Mutating a minibinder against a bacterial nucleotidyltransferase

The target was a bacterial protein containing a polymerase beta nucleotidyltransferase domain. Its binding site spanned a partly hydrophobic helix, nearby acidic residues and a loop bearing a tryptophan. All structures and binding effects described here came from a prediction model, not from experiments.

Target sequence: MATVPDPVNYSVQRFLAALRQRVQTAYLYGSQVRGTATEWSDIDVAVVSLDFSADLFEERLRLMRLAAQIDDRIEPHPFTPEDFNDTDPLVSEIRRTGVRIA

Starting binder, 94 residues: MKIEIEDEEDVDELWEKFVEEAKDNPDAFKEIMEEVVEKFLEIVPKFNEEESKRLRRRFRLKLLEELYKNKDKFDKDDLEEAYEKFKRIIREKR

Structure prediction before any mutation:
């Protein structure tokens, strides 16, 4: 399992704790798990929750605004469990390479 | 559109011009958005890594907001695809 730097994990856990939705699972992915991140790199976070509405684009905007208040490097990507399936190439990448953080 | 971006305040001016042009030319919304992204990317390399990353994140948030405001111009799947396309382009430039 790829290691997650403690400051990154702290920021992401604060973000997840601030969500109104119950988190079924969450993953860190992208440069933070590939070992190519600098201290300025984005923090890609997939969040899976049954509590997200069907308008996932609006949910994404709400999450981006929340992230900007906590750590503006966080780039959240909301999914419902139904949408978090292997037919989506991004989900396939996240499941293959991501680090589960919740 | 002829806007030069030299600092963070110019990013707001760029989006204000976008709103005006998109309102006047709704059929060209996607093309205007592409132009705005390209103009932003012409200037970003002039900033150091910290400033560049911060500007790109601020720009992406505004991009997301404008796409949401104009979601009626997209099918649901096209809206997500447009954001992901622009996000990838914006994040890949230094």
């Amino acid at each position: 399992m790829a290691t997650v730097p403690d400051p990154v994990n702290y920021s992401v856990q604060r973000f997840l704790a601030a969500l109104r939705q119950r988190v079924q699972t969450a993953y860190l992915y992208g440069s933070q798990v590939r070992g190519t991140a600098t201290e300025w790199s984005d923090i890609d976070v997939a969040v899976v929750s049954l509590d997200f509405s069907a308008d996932l684009f609006e949910e994404r905007l709400r999450l981006m605004r929340l992230a900007a208040q906590i750590d503006d490097r966080i780039e959240p990507h909301p999914f419902t469990p139904e949408d978090f399936n292997d037919t989506d190439p991004l989900v396939s990448e996240i499941r293959r390479t991501g680090v589960r953080i919740a | 559109m002829k806007i030069e971006i030299e600092d963070e305040e110019d990013v707001d001016e760029l989006w204000e011009k976008f709103v005006e042009e998109a309102k006047d030319n709704p059929d060209a919304f996607k093309e205007i958005m592409e132009e705005v992204v390209e103009k932003f990317l012409e200037i970003v390399p002039k900033f150091n890594e910290e400033e560049s990353k911060r500007l790109r994140r601020r720009f992406r948030l505004k991009l997301l907001e404008e796409l949401y405001k104009n979601k009626d111009k997209f099918d649901k799947d096209d809206l997500e695809e447009a954001y992901e396309k622009f996000k990838r382009i914006i994040r890949e430039k230094r």

The binder's third and fourth helices lay against Phe57, Arg60, Leu61 and Met64 of the target helix and reached the target's Trp40, Asp42, Asp72 and Glu75. Each mutant was made from the template, meaning the best binder so far.

The first mutant combined L64I, L67D and E80D. Binder Leu64 had nestled among target Phe57, Arg60, Leu61 and Met64, Leu67 had touched target Phe57, and Glu80 had paired with target Arg60. Predicted affinity was far lower, with no reliable placement. A carboxylate beside the phenyl ring may have been costly.

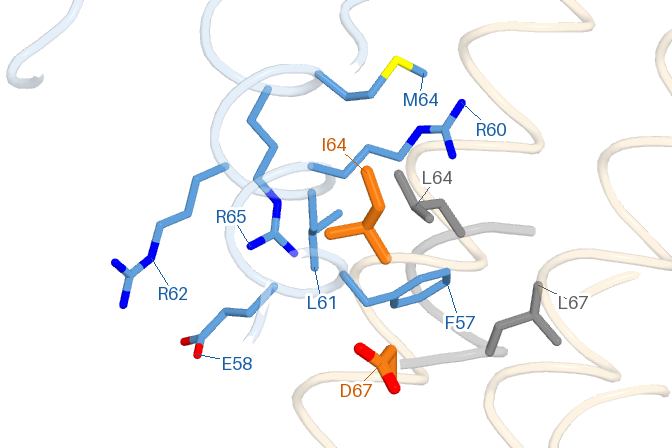
L64I and L67D overlaid on the template pose near target Phe57 and Met64, with old side chains gray, new ones orange and target residues blue. Throughout, dashed lines are the polar contacts of just the one model drawn; only those that persist from model to model count as bonds in the text.

L64A, N70Q and K87I changed the same leucine, a noncontacting asparagine and a fourth-helix lysine paired with target Glu75. The mutant ranked worse. Ala64 touched only target Met64, Ile87 made no lasting contact, and binder Arg57 lost its salt bridge to target Asp72. The missing charge pairs may explain the decline.

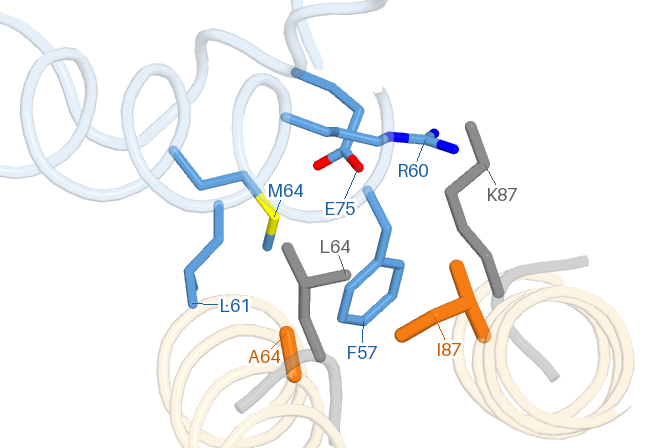
L64A and K87I with target Phe57, Met64 and Glu75.

R54V, L64S and L79V replaced an arginine grazing target Asp72 and two leucines resting on target Phe57. The set was predicted to be severely damaging, and no dependable complex emerged. A polar serine and a shorter valine probably covered the hydrophobic patch poorly.

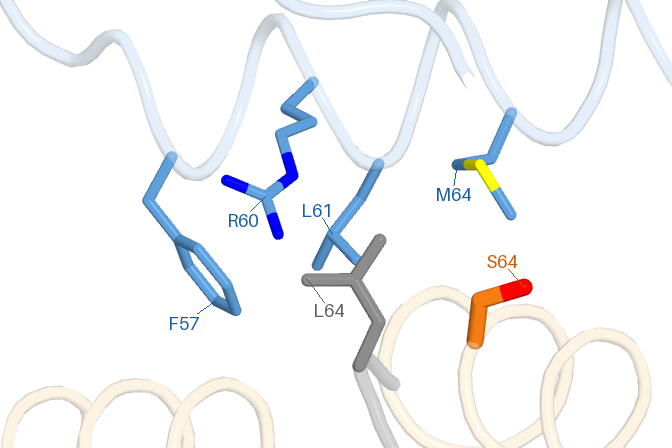
L64S among target Phe57, Arg60, Leu61 and Met64.

L64I was then joined by Y83L and E84W. In the fourth helix, Tyr83 had lain against target Phe57 and Arg60 while hydrogen bonding to target Glu75, and Glu84 had paired with target Arg60. This mutant ranked far worse, and its position was uncertain. Neither leucine nor tryptophan could reproduce those polar links, a plausible cause.

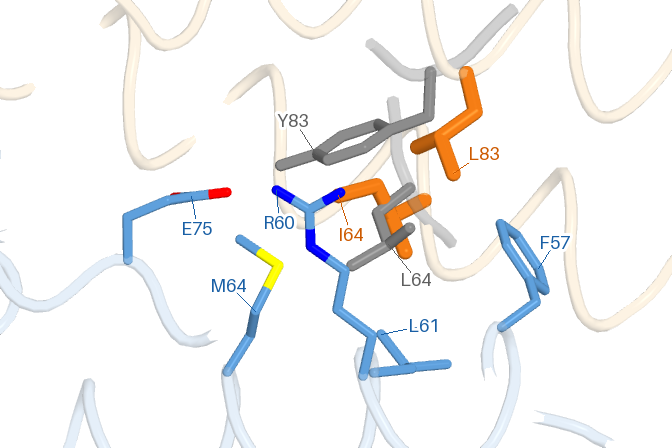
L64I and Y83L near target Phe57, Arg60 and Glu75.

E50S, K53M and L61K altered two third-helix residues touching target Trp40 and a leucine touching target Met64. The mutant was predicted to bind more weakly. All three replacements kept those partners, but binder Arg57 lost a hydrogen bond to the backbone of target Asp72, and binder Glu65 stopped packing against target Arg65. Lysine's charge may have suited the methionine poorly.

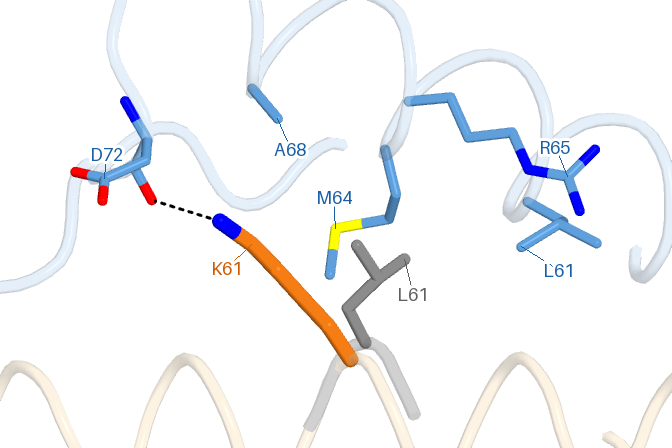
L61K beside target Met64, Arg65 and Ala68.

Next came R57Y, Y83F and R91I. Arg57 had bonded to the backbones of target Trp40 and Asp72 and paired with target Asp42 and Asp72. Tyr83 had bonded to target Glu75, and Arg91 had bridged target Asp42 and Asp44. Predicted affinity was much lower. Tyr57 bonded instead to the backbones of target Met64 and Ile74, Phe83 kept only its packing, and Ile91 just grazed target Asp42. The acidic patch had probably lost too many partners.

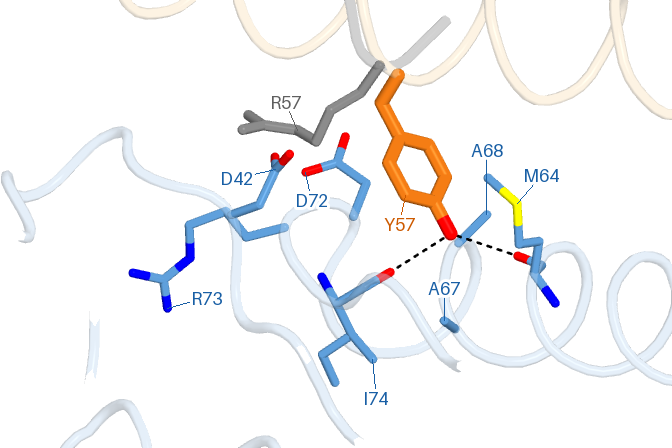
R57Y with target Asp42, Met64, Asp72 and Ile74.

E65K, E80L and E84H removed three glutamates, the first paired with target Arg65 and the others with target Arg60. The ranking was far worse, with no convincing binding mode. Stripping so much negative charge from opposite two arginines was the likely reason.

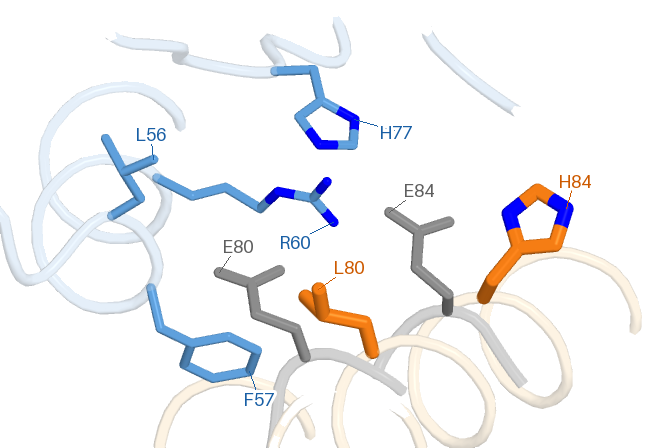
E80L and E84H near target Phe57, Arg60 and His77.

E49N, R57K and E65D ran along the third helix. Glu49 had bonded to target Thr38 and touched Trp40, Arg57 had engaged the target's loop aspartates, and Glu65 had paired with target Arg65. The mutant was predicted to bind far more weakly and could not be placed reliably. Two mutations conserved charge, so reach and hydrogen-bond geometry may also have mattered.

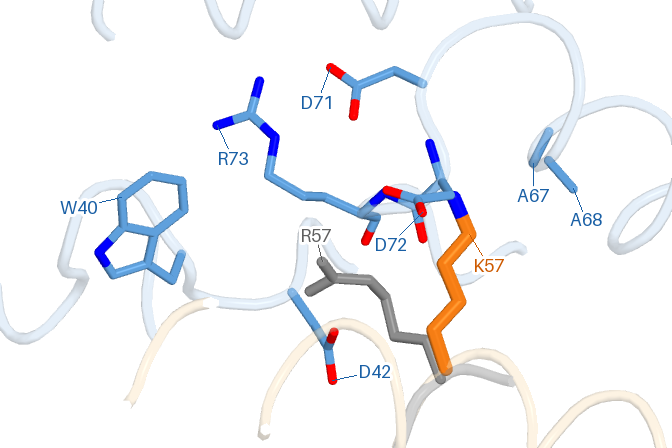
R57K overlaid on the template pose near target Trp40, Asp42 and Asp72.

E49K, E65M and L79K replaced partners of target Thr38, Arg65 and Phe57, respectively. Together they were predicted to be highly damaging, leaving the pose unresolved. Losing a salt bridge while putting a charge against a hydrophobic ring could account for this.

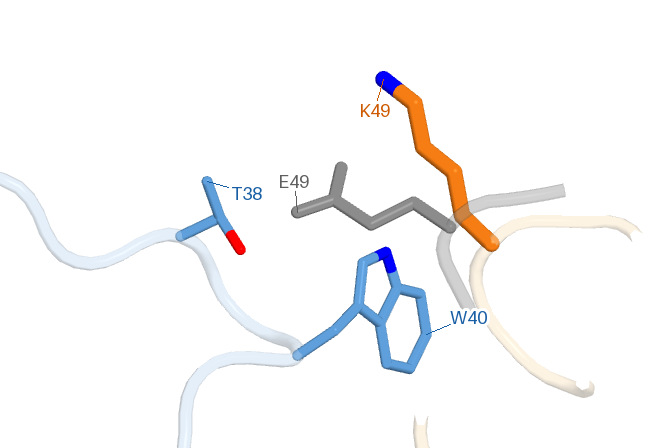
E49K overlaid on the template pose beside target Thr38 and Trp40.

E50M, Y83N and R91Q changed a neighbor of target Trp40, the tyrosine spanning target Phe57 and Glu75, and the arginine at target Asp42 and Asp44. This combination ranked much worse. Met50 still touched the tryptophan, but Asn83 reached only the phenylalanine and Gln91 formed no salt bridges. Binder Arg57 and Arg60 each lost an aspartate pairing, suggesting that disruption spread through the charged network.

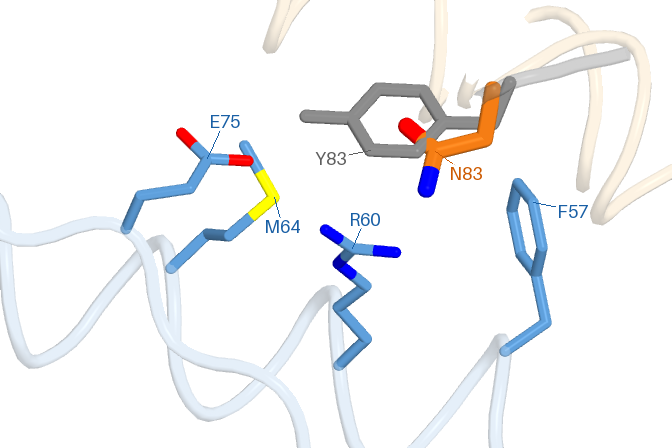
Y83N with target Phe57, Arg60, Met64 and Glu75.

E50N, L79I and Y83A altered the same neighbor of target Trp40 and both fourth-helix residues covering target Phe57. Predicted affinity fell steeply, and no trustworthy pose remained. Alanine probably left a gap where the tyrosine ring had been.

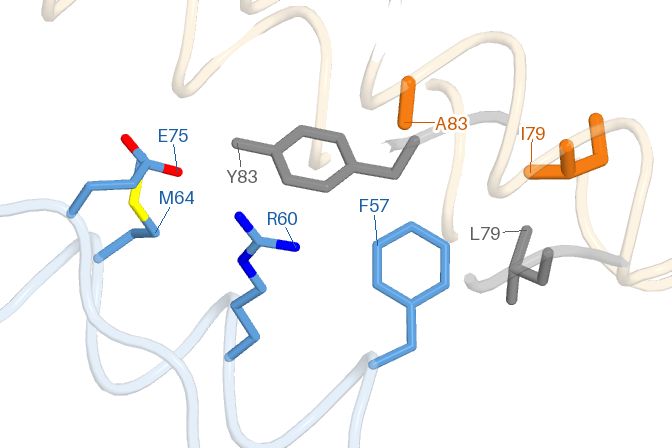
Y83A and L79I near target Phe57, Arg60 and Glu75.

K53Q, L64A and E80T changed a lysine on target Trp40, the leucine facing the target helix and a glutamate paired with target Arg60. The set was predicted to be advantageous, and this mutant became the template. Gln53 kept the tryptophan contact, Ala64 touched target Phe57 and Met64, and Thr80 made only glancing contacts. Binder Tyr68 gained a hydrogen bond to target Asp55, and binder Tyr83 reached target Met64. Alanine may have made room for Tyr83, but that contact had also appeared in the poorer L64A mutant, so the accompanying mutations apparently decided the difference.

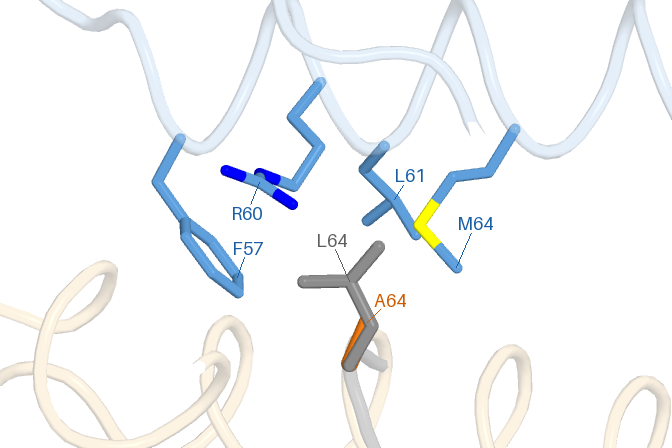
L64A among target Phe57, Arg60, Leu61 and Met64.

F29L, E50K and K71R were added to this template. Phe29, in the second helix, had made no lasting target contact, Glu50 had touched target Trp40, and Lys71 had only brushed target Asp55. Predicted affinity was higher, and all three were carried forward. Lys50 still lay against the tryptophan, while Leu29 and Arg71 had no steady partner. The contacts did not explain the gain.

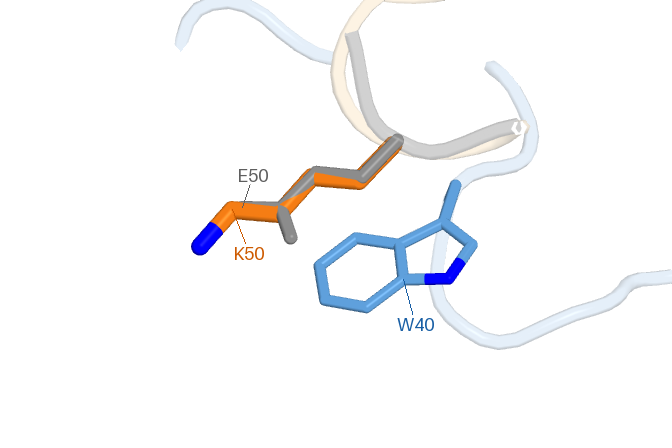
E50K beside target Trp40.

R57H, L67V and Y83E replaced the arginine at target Asp42 and Asp72 and two residues covering target Phe57. The mutant ranked far below the new template. His57 touched target Ala68 and Asp72 without any polar bonds, Val67 kept its contact, and Glu83 paired with target Arg60 but gave up the tyrosine's other partners. New salt bridges, including binder Arg71 to target Asp55, apparently could not compensate.

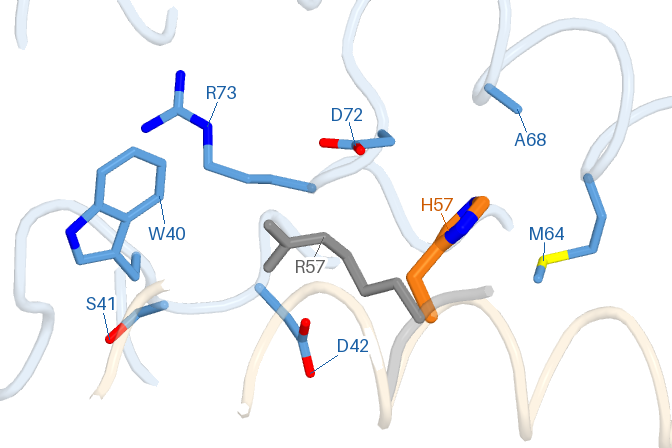
R57H with target Trp40, Asp42, Ala68 and Asp72.

R54K, L61P and K87Q changed residues that had grazed target Asp72, touched target Met64 and paired with target Glu75, respectively. Binding was predicted to be much weaker, with no settled arrangement. Proline may have distorted the third helix, compounding the loss of the lysine's charge.

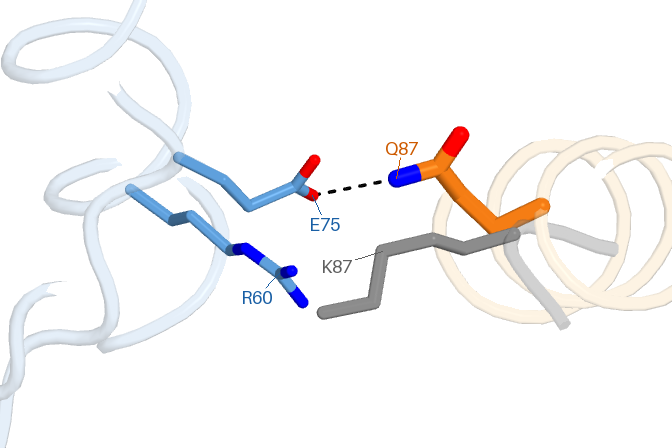
K87Q near target Arg60 and Glu75.

L61A, E84P and K87N removed the same partners of target Met64 and Glu75, plus a glutamate linked to target Arg60 and His77. They were predicted to be strongly damaging. Ala61 and Pro84 scarcely reached the target, although Asn87 hydrogen bonded to target Glu75. Binder Glu49 lost target Thr38, and binder Arg57 lost its pairing with target Asp42, suggesting that the whole binder had shifted.

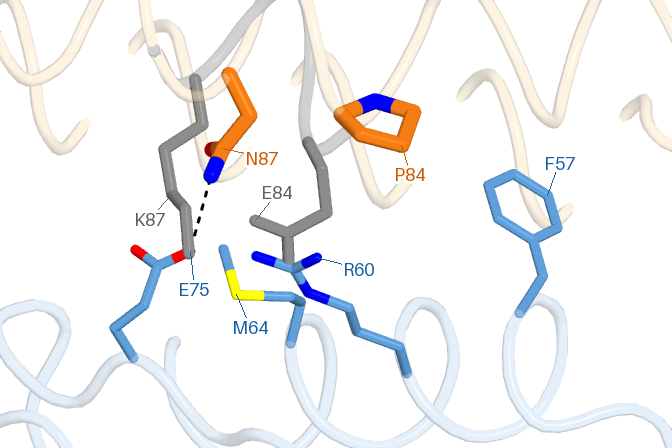
K87N and E84P near target Arg60 and Glu75, with the template overlaid on the mutant's pose.

K50E, L79P and E84R altered partners of target Trp40, Phe57 and Arg60, respectively. Predicted affinity was lower. Glu50 and Pro79 kept their contacts, while Arg84 bonded to target His77, touched Leu90 and paired with Asp88, but sat close to target Arg60. Charge repulsion or helix strain from proline may have outweighed the new contacts, and the reversion at position 50 could also have contributed.

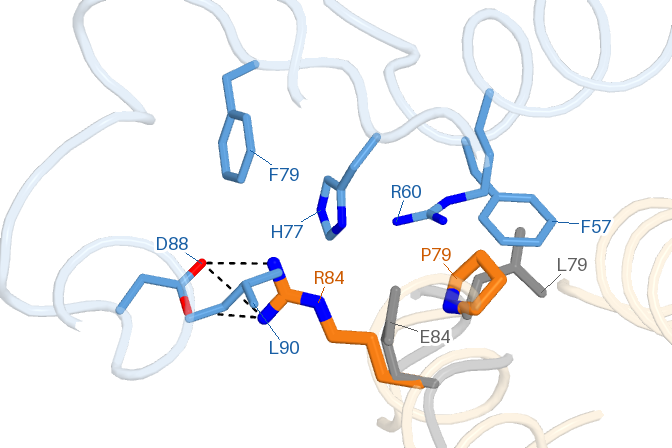
E84R and L79P with target Phe57, Arg60, His77 and Asp88.

The best design overall carried F29L, E50K, K53Q, L64A, K71R and E80T. It ranked better than the start and had a confidently predicted interface.

Final sequence: MKIEIEDEEDVDELWEKFVEEAKDNPDALKEIMEEVVEKFLEIVPKFNEKESQRLRRRFRLKLAEELYKNRDKFDKDDLTEAYEKFKRIIREKR

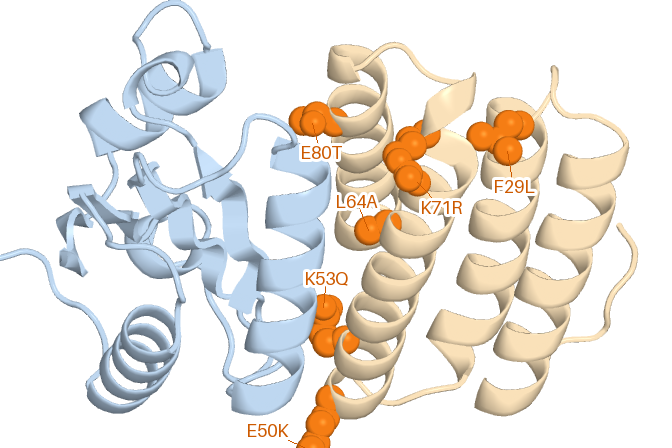
The final complex, with the target pale blue, the binder pale orange and side chains differing from the start as orange spheres.

No mutation was tested alone, so preferences at single positions remained inferences. The predictions favored hydrophobic cover for target Phe57 and Met64, supplied by binder Leu61, Ala64, Leu67, Tyr68, Leu79 and Tyr83. Tyrosine suited position 83 by both packing and bonding to target Glu75. The target's acidic patch called for long, positive side chains, namely binder Arg57, Arg60, Lys87 and Arg91, while binder glutamates 49, 65 and 84 met target Thr38, Arg65 and Arg60. Binder positions 50 and 53 kept contact with target Trp40 through varied side chains, and the salt bridge from position 80 was dispensable in one combination. The predictions disfavored mutants that replaced binder Arg57, Tyr83, Glu84 or Lys87, put charges at positions 61, 67 or 79, or introduced proline into either contacting helix.